Q: Which surface of the target does the binder cover? The target is a bacterial DUF1257 domain-containing protein and the binder is a nanobody, each numbered sequentially along its chain.
Target sequence: MSRIVSIQTELRDAEILQECLEKLDCQVLYQKEGIRMPRARKPVQFLIHASGGTCGFRLTPEGRYEFVTDDMLLSRQQEFLQRLTQQYAYRKILKDAKAAGYHVVQEEVRGDRTIKLVVRKW
Starting nanobody: QVQLVESGGGLVQAGDSLRLSCAASGLTFTNYVMGWFRQAPGREREFVASINSNDGEMYGTDSVKGRFAISRDNAKNTMYLQMNSLKPEDTAVYYCAAIEQTGRLLTPQYWGQGTQVTVSS

Predicted complex (target, then binder):
């Protein structure tokens, strides 16, 4: 019998998370007040329906999202979570740079899938 | 002013059928994915089913699969939920929602007041 597990993340910004999730190839339902996820004990703000199953993101009282999924799917979803975290970090850097008066002048995706950014202030 | 008005709820027995309607006004109906949610006493709101306007693609939660059917009539600005083989576990307030879609992200924007469905054993 599979079980629902929660994985702590450092994702905090709902708007950035929404932007990252809009680009997925699966359906994402967002509700700030929460939506019941089957077999989960607590509601999630993001409910994700993928070909491999249902997962979600739940905002904790500490202000971080945790990733909620079936433990049988976790190994396959580790790569997804890593890619999402990279995209989130990238967008967070852009948001912070823009707030500080910088803009991006160069962007490079390297062979190990890391992202190099060059920003300038004017 | 946007309004979503649900109707068709009531008290029925297990095994019965009901048809819920959601009449929409004050919006461009075909711009929205339309959906049904429900909330049972002491539980959080649960997604039931949705239907998009473009290709009529339907999406529904596992617990109602094969028993509930969602449809929409764009000419009447009305969405329906046909509920068959009702169970006591289906007892809830049913809410209509107009859902904004951005890419693959669905965000309910407008809600109805709800209609009570009670299924006795």
């Amino acid at each position: 019998m599979s079980r629902i597990v929660s994985i702590q993340t450092e994702l905090r910004d709902a708007e950035i998370l929404q932007e990252c999730l809009e680009k997925l190839d699966c359906q994402v339902l967002y509700q700030k007040e929460g939506i019941r996820m089957p077999r989960a004990r607590k509601p999630v703000q993001f409910l994700i329906h993928a070909s491999g199953g249902t997962c979600g993101f739940r905002l904790t009282p500490e202000g971080r999202y945790e990733f909620v999924t079936d433990d049988m799917l976790l190994s396959r979803q580790q790569e997804f979570l890593q890619r999402l975290t990279q995209q989130y970090a990238y967008r967070k850097i852009l948001k912070d740079a823009k707030a500080a008066g910088y803009h991006v002048v160069q962007e490079e995706v390297r062979g190990d899938r890391t992202i190099k950014l060059v920003v300038r202030k004017w | 002013q946007v309004q979503l008005v649900e109707s068709g709820g009531g008290l029925v027995q297990a095994g019965d059928s009901l048809r819920l309607s959601c009449a929409a006004s004050g919006l461009t109906f075909t711009n929205y994915v339309m959906g049904w949610f429900r909330q049972a006493p002491g539980r959080e709101r649960e997604f039931v089913a949705s239907i998009n306007s473009n290709d009529g693609e339907m999406y529904g939660t596992d617990s109602v699969k094969g028993r509930f059917a969602i449809s929409r009539d764009n000419a009447k600005n009305t969405m329906y939920l046909q509920m068959n083989s009702l169970k006591p576990e289906d007892t809830a307030v049913y809410y209509c929602a107009a859902i904004e879609q951005t890419g693959r992200l669905l965000t309910p924007q407008y809600w109805g007041q709800g209609t009570q469905v009670t299924v006795s054993s």

A: It covers an exposed strand of the target, Q27 to Q31, plus helix residues Q18 and E22 and loop residues including C26, R36 and P43. The nanobody's third binding loop, CDR3, does much of the work. Its L105 packs against the target's Q18, E22 and V28, while its L106 packs on Q27 and L29 and makes backbone hydrogen bonds with V28 and Y30. The nanobody's framework helps: F37 and F47 rest on the target's L29, and E46 forms a salt bridge with R36. The structures and the binding effects alike are computed, not measured, and could be wrong.

Q: Take that starting design as the current lead. How would binding to the target shift if the nanobody took on L106Y?

A: It would probably weaken, by a large margin, so the lead stays unchanged. L106 is the CDR3 leucine lying on the target's Q27 and L29. With tyrosine there, the model finds no placement it trusts. A likely reason is size: the larger, more polar ring may not fit where leucine did.

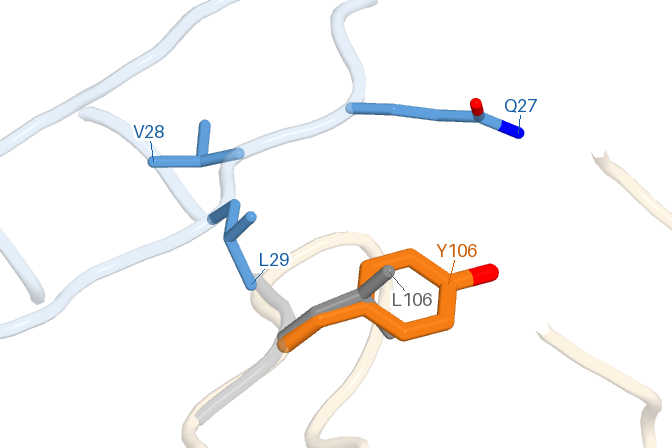
Close-up of L106Y, with the old side chain in gray, the new one in orange and the target's Q27, V28 and L29 in blue. These views use one predicted model apiece and draw its polar contacts as dashes; a bond that most other predictions lack is treated as absent in the text.

Q: Does L106F, made on the same lead, reduce the nanobody's affinity for the target?

A: Yes, it is predicted to reduce it, though less drastically than a collapse, and the lead stands. The backbone hydrogen bonds from position 106 to the target's V28 and Y30 survive, but the packing on Q27 and L29 is gone. Phenylalanine is as greasy as leucine, so the trouble is more likely its bulk and flat shape.

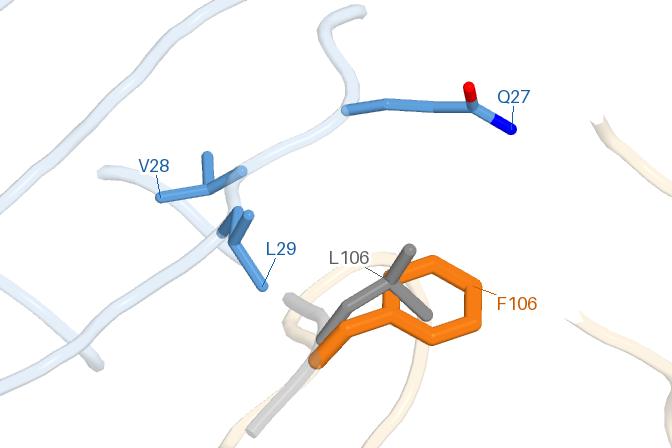
Close-up of L106F beside the target's Q27, V28 and L29.

Q: Tighter or looser binding after L106H?

A: Looser, and by a lot, according to the prediction; the mutation is dropped. Leucine's contacts with the target's Q27 and L29 are replaced by no dependable pose at all. Histidine is more polar than leucine, which probably suits a spot against L29 poorly.

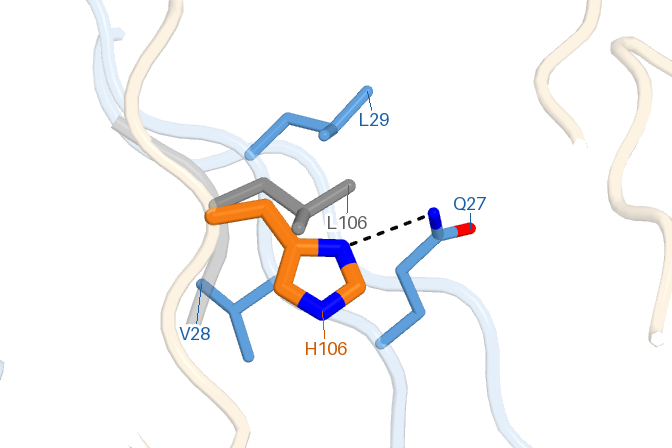
Close-up of L106H beside the target's Q27, V28 and L29.

Q: Judge the G103L mutant: does binding to the target drop?

A: Yes, it is expected to drop sharply, and the lead is kept. G103, also in CDR3, only grazes the target's E22. Leucine brings a large greasy side chain to a position that had none, and the model can no longer place the complex with confidence. Crowding near a charged residue is a plausible cause.

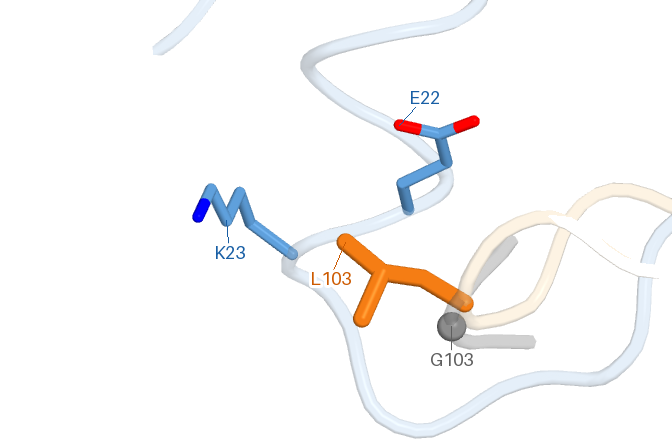
Close-up of G103L near the target's E22 and K23.

Q: Is binding to the target preserved in the G103I mutant?

A: No, it is predicted to be greatly reduced, so G103 remains. Isoleucine replaces the same light touch on the target's E22, and again no trustworthy pose results. Like leucine, it adds greasy bulk where glycine leaves room.

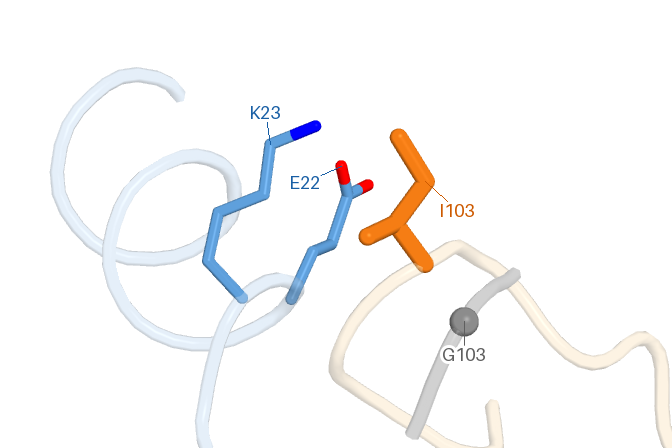
Close-up of G103I, laid onto the earlier design's pose, near the target's E22 and K23.

Q: How would binding to the target shift if the nanobody took on R104I?

A: It would probably weaken, plainly though not extremely, and the lead does not change. In CDR3, R104 packs on the target's C26 and makes a backbone hydrogen bond with V28. The isoleucine version has no confident placement, so whether either contact survives is unclear. Trading a charged side chain for a greasy one near the target's acidic E22 and D25 may be part of the cost.

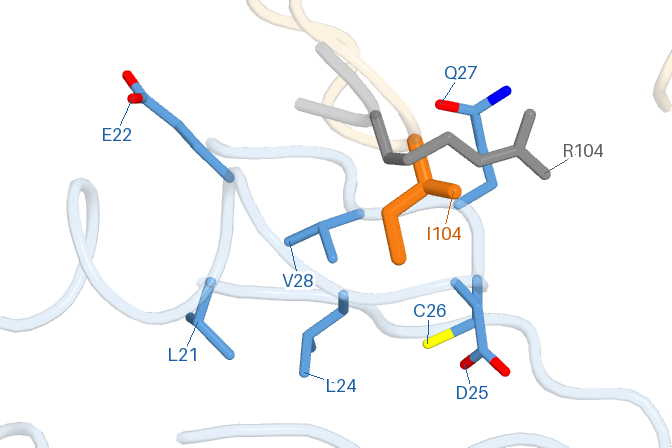
Close-up of R104I, laid onto the earlier design's pose, near the target's L21, E22, L24, D25, C26, Q27 and V28.

Q: Does Y59P reduce the nanobody's affinity for the target?

A: No, it is predicted to raise it, by a clear step. The mutant becomes the current lead. Y59 sits in the second binding loop, CDR2, and packs on the target's H49. Proline holds no steady contact with the target, but the neighbouring M58 now packs on the target's Q27. That gain may help, though one contact swapped for another does not fully explain the improvement.

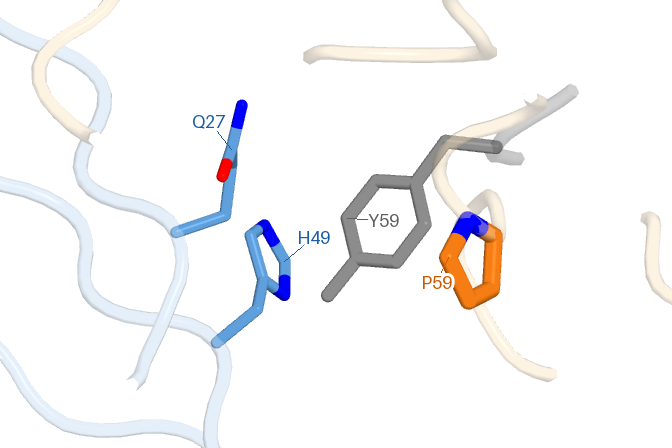
Close-up of Y59P near the target's Q27 and H49.

Q: With Y59P in place, tighter or looser binding after L106I?

A: Looser, by a large predicted margin, so the lead keeps L106. In this lead the leucine packs on the target's L29 and keeps its backbone hydrogen bonds with V28 and Y30. With isoleucine, no reliable pose emerges. The two side chains are equally greasy and equal in size, so the difference probably lies in shape: isoleucine branches closer to the backbone.

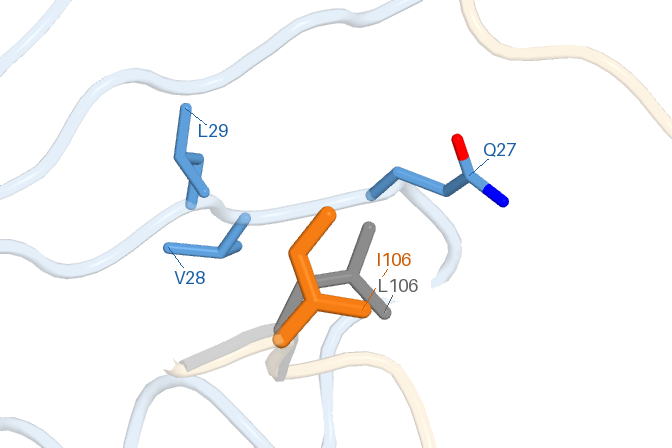
Close-up of L106I beside the target's Q27, V28 and L29.

Q: Judge the L105Q mutant: does binding to the target drop?

A: Yes, a severe drop is predicted, and the mutation is not kept. L105 packs against the target's Q18, E22 and V28. Glutamine is of similar length but polar, and the model loses its grip on the complex. The likeliest loss is the greasy contact with V28.

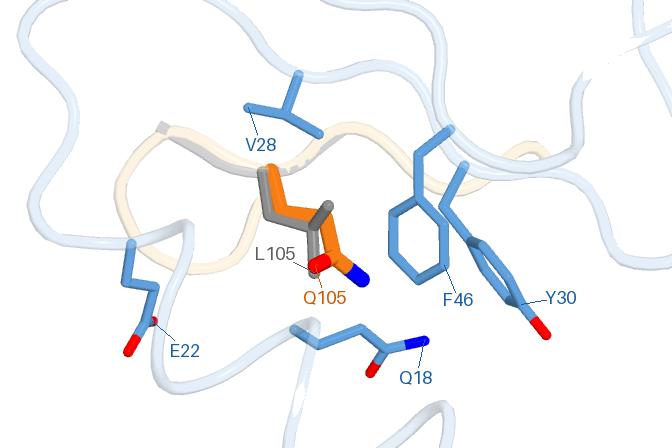
Close-up of L105Q near the target's Q18, E22, V28, Y30 and F46.

Q: Is binding to the target preserved in the R104L mutant?

A: No, it is predicted to be much reduced, and R104 stays. In the current lead this arginine is busier than at the start: its side chain forms a salt bridge with the target's D25 and a hydrogen bond to the backbone of L24, while its own backbone bonds with E22 and V28. Leucine cannot form the salt bridge, and it yields no confident pose. As with isoleucine, a bulky greasy side chain seems out of place here.

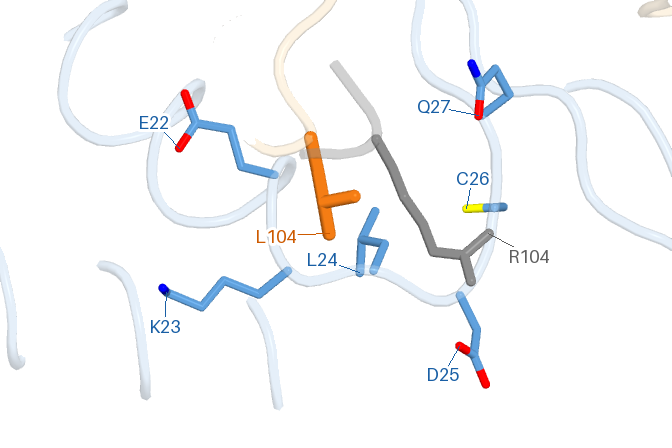
Close-up of R104L, laid onto the earlier design's pose, near the target's E22, K23, L24, D25, C26 and Q27.

Q: L106Y comes up again, now on the lead carrying Y59P. How would binding to the target shift?

A: It would probably weaken, clearly but less than it did on the starting design. The lead holds. This time the tyrosine is placed: it packs on the target's Q27, V28 and L29 and keeps the backbone hydrogen bonds with V28 and Y30. Those contacts look at least as rich as leucine's, so they don't explain the loss.

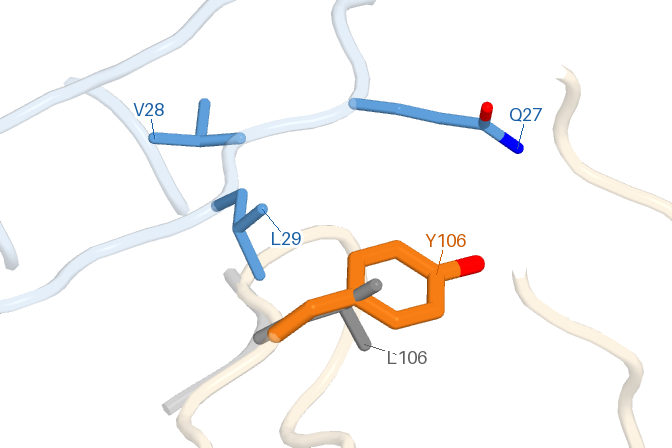
Close-up of L106Y, made on the Y59P lead, beside the target's Q27, V28 and L29.

Q: Does R104G reduce the nanobody's affinity for the target?

A: No, it is predicted to raise it plainly, and the lead now carries Y59P and R104G. Glycine gives up the salt bridge with the target's D25 and the packing on D25 and C26, keeping a backbone hydrogen bond with V28. The arginine's contacts apparently weren't worth their price. Perhaps having little bulk matters more here, which would also fit the poor showing of isoleucine and leucine.

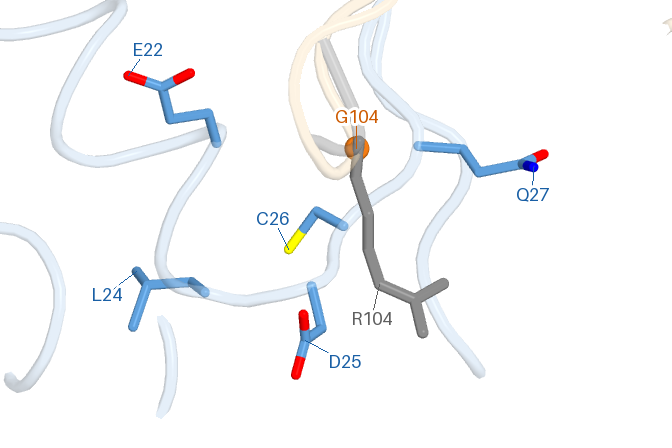
Close-up of R104G near the target's E22, L24, D25, C26 and Q27.

Q: Tighter or looser binding after T107I?

A: Neither, really; the prediction is about level, so the lead is left as it was. T107, in CDR3, hardly meets the target's Y30, whereas isoleucine packs on it. The extra greasy contact seems to add little, perhaps because it is offset elsewhere.

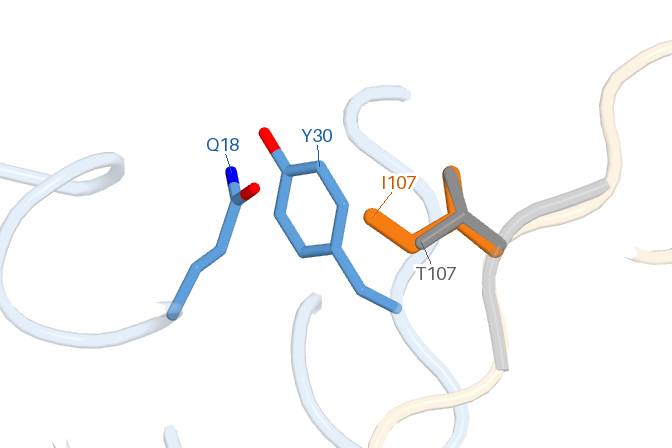
Close-up of T107I near the target's Q18 and Y30.

Q: Judge the G104P mutant, made on the lead's new glycine: does binding to the target drop?

A: Yes, it is predicted to drop heavily, and G104 stays. The glycine's contact is a backbone hydrogen bond with the target's V28. Proline has no backbone N-H to offer and is far more rigid, either of which could disturb this stretch. No confident pose remains.

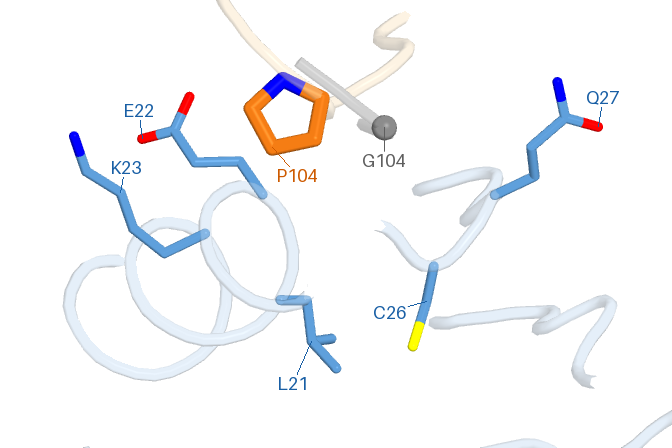
Close-up of G104P, laid onto the earlier design's pose, near the target's L21, E22, K23, C26 and Q27.

Q: Is binding to the target preserved in the T102R mutant?

A: Preserved and improved, by a clear predicted step, so T102R joins the lead. T102, in CDR3, packs on the target's E22. Arginine instead forms a salt bridge with E22 and a hydrogen bond to Q18. Opposite charges meeting is the natural explanation.

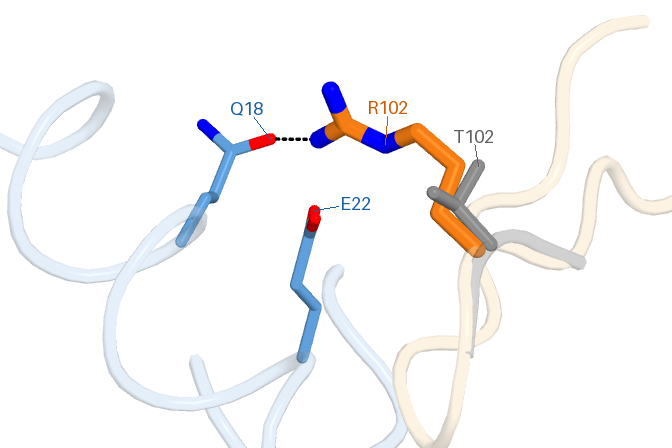
Close-up of T102R near the target's Q18 and E22.

Q: Which design is best overall?

A: The one carrying Y59P, R104G and T102R together. It is predicted to bind far better than the starting nanobody, and the model is confident of its interface.
Best design: QVQLVESGGGLVQAGDSLRLSCAASGLTFTNYVMGWFRQAPGREREFVASINSNDGEMPGTDSVKGRFAISRDNAKNTMYLQMNSLKPEDTAVYYCAAIEQRGGLLTPQYWGQGTQVTVSS

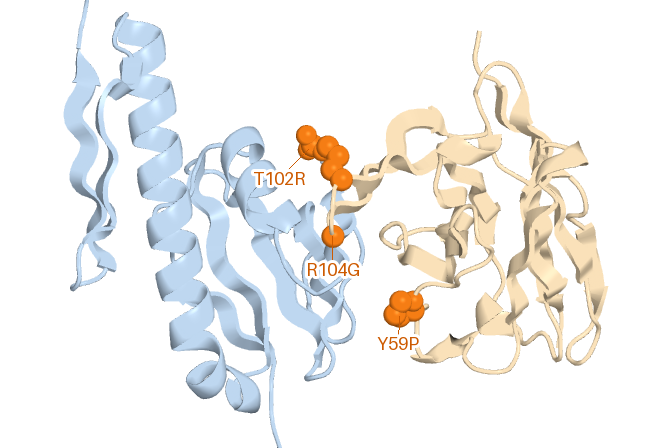
The whole final complex, with the target in pale blue, the nanobody in pale orange and the side chains that differ from the start as orange spheres.

Q: So what does this target want from a binder?

A: The predictions favor a greasy CDR3 centre against the target's exposed strand. Position 106 wants leucine specifically: tyrosine, phenylalanine, histidine and isoleucine all did worse. Position 105 also seems to want a greasy side chain, though only glutamine was tried against it.

Around that centre, small is better. Glycine is favored at 103 over leucine and isoleucine, and at 104 over arginine, isoleucine, leucine and proline. So avoid greasy bulk at both positions, and proline at 104. Position 102 rewards a long, positively charged side chain that can reach the target's E22 and Q18. Position 107 appears tolerant, and at 59 proline beats tyrosine for reasons that remain partly open.

The framework contacts went untested: F37 and F47 on the target's L29, and E46 paired with R36. They look worth keeping. The nanobody's R43 sits near the target's R36 with the same charge, a possible weak point that no mutation here examined.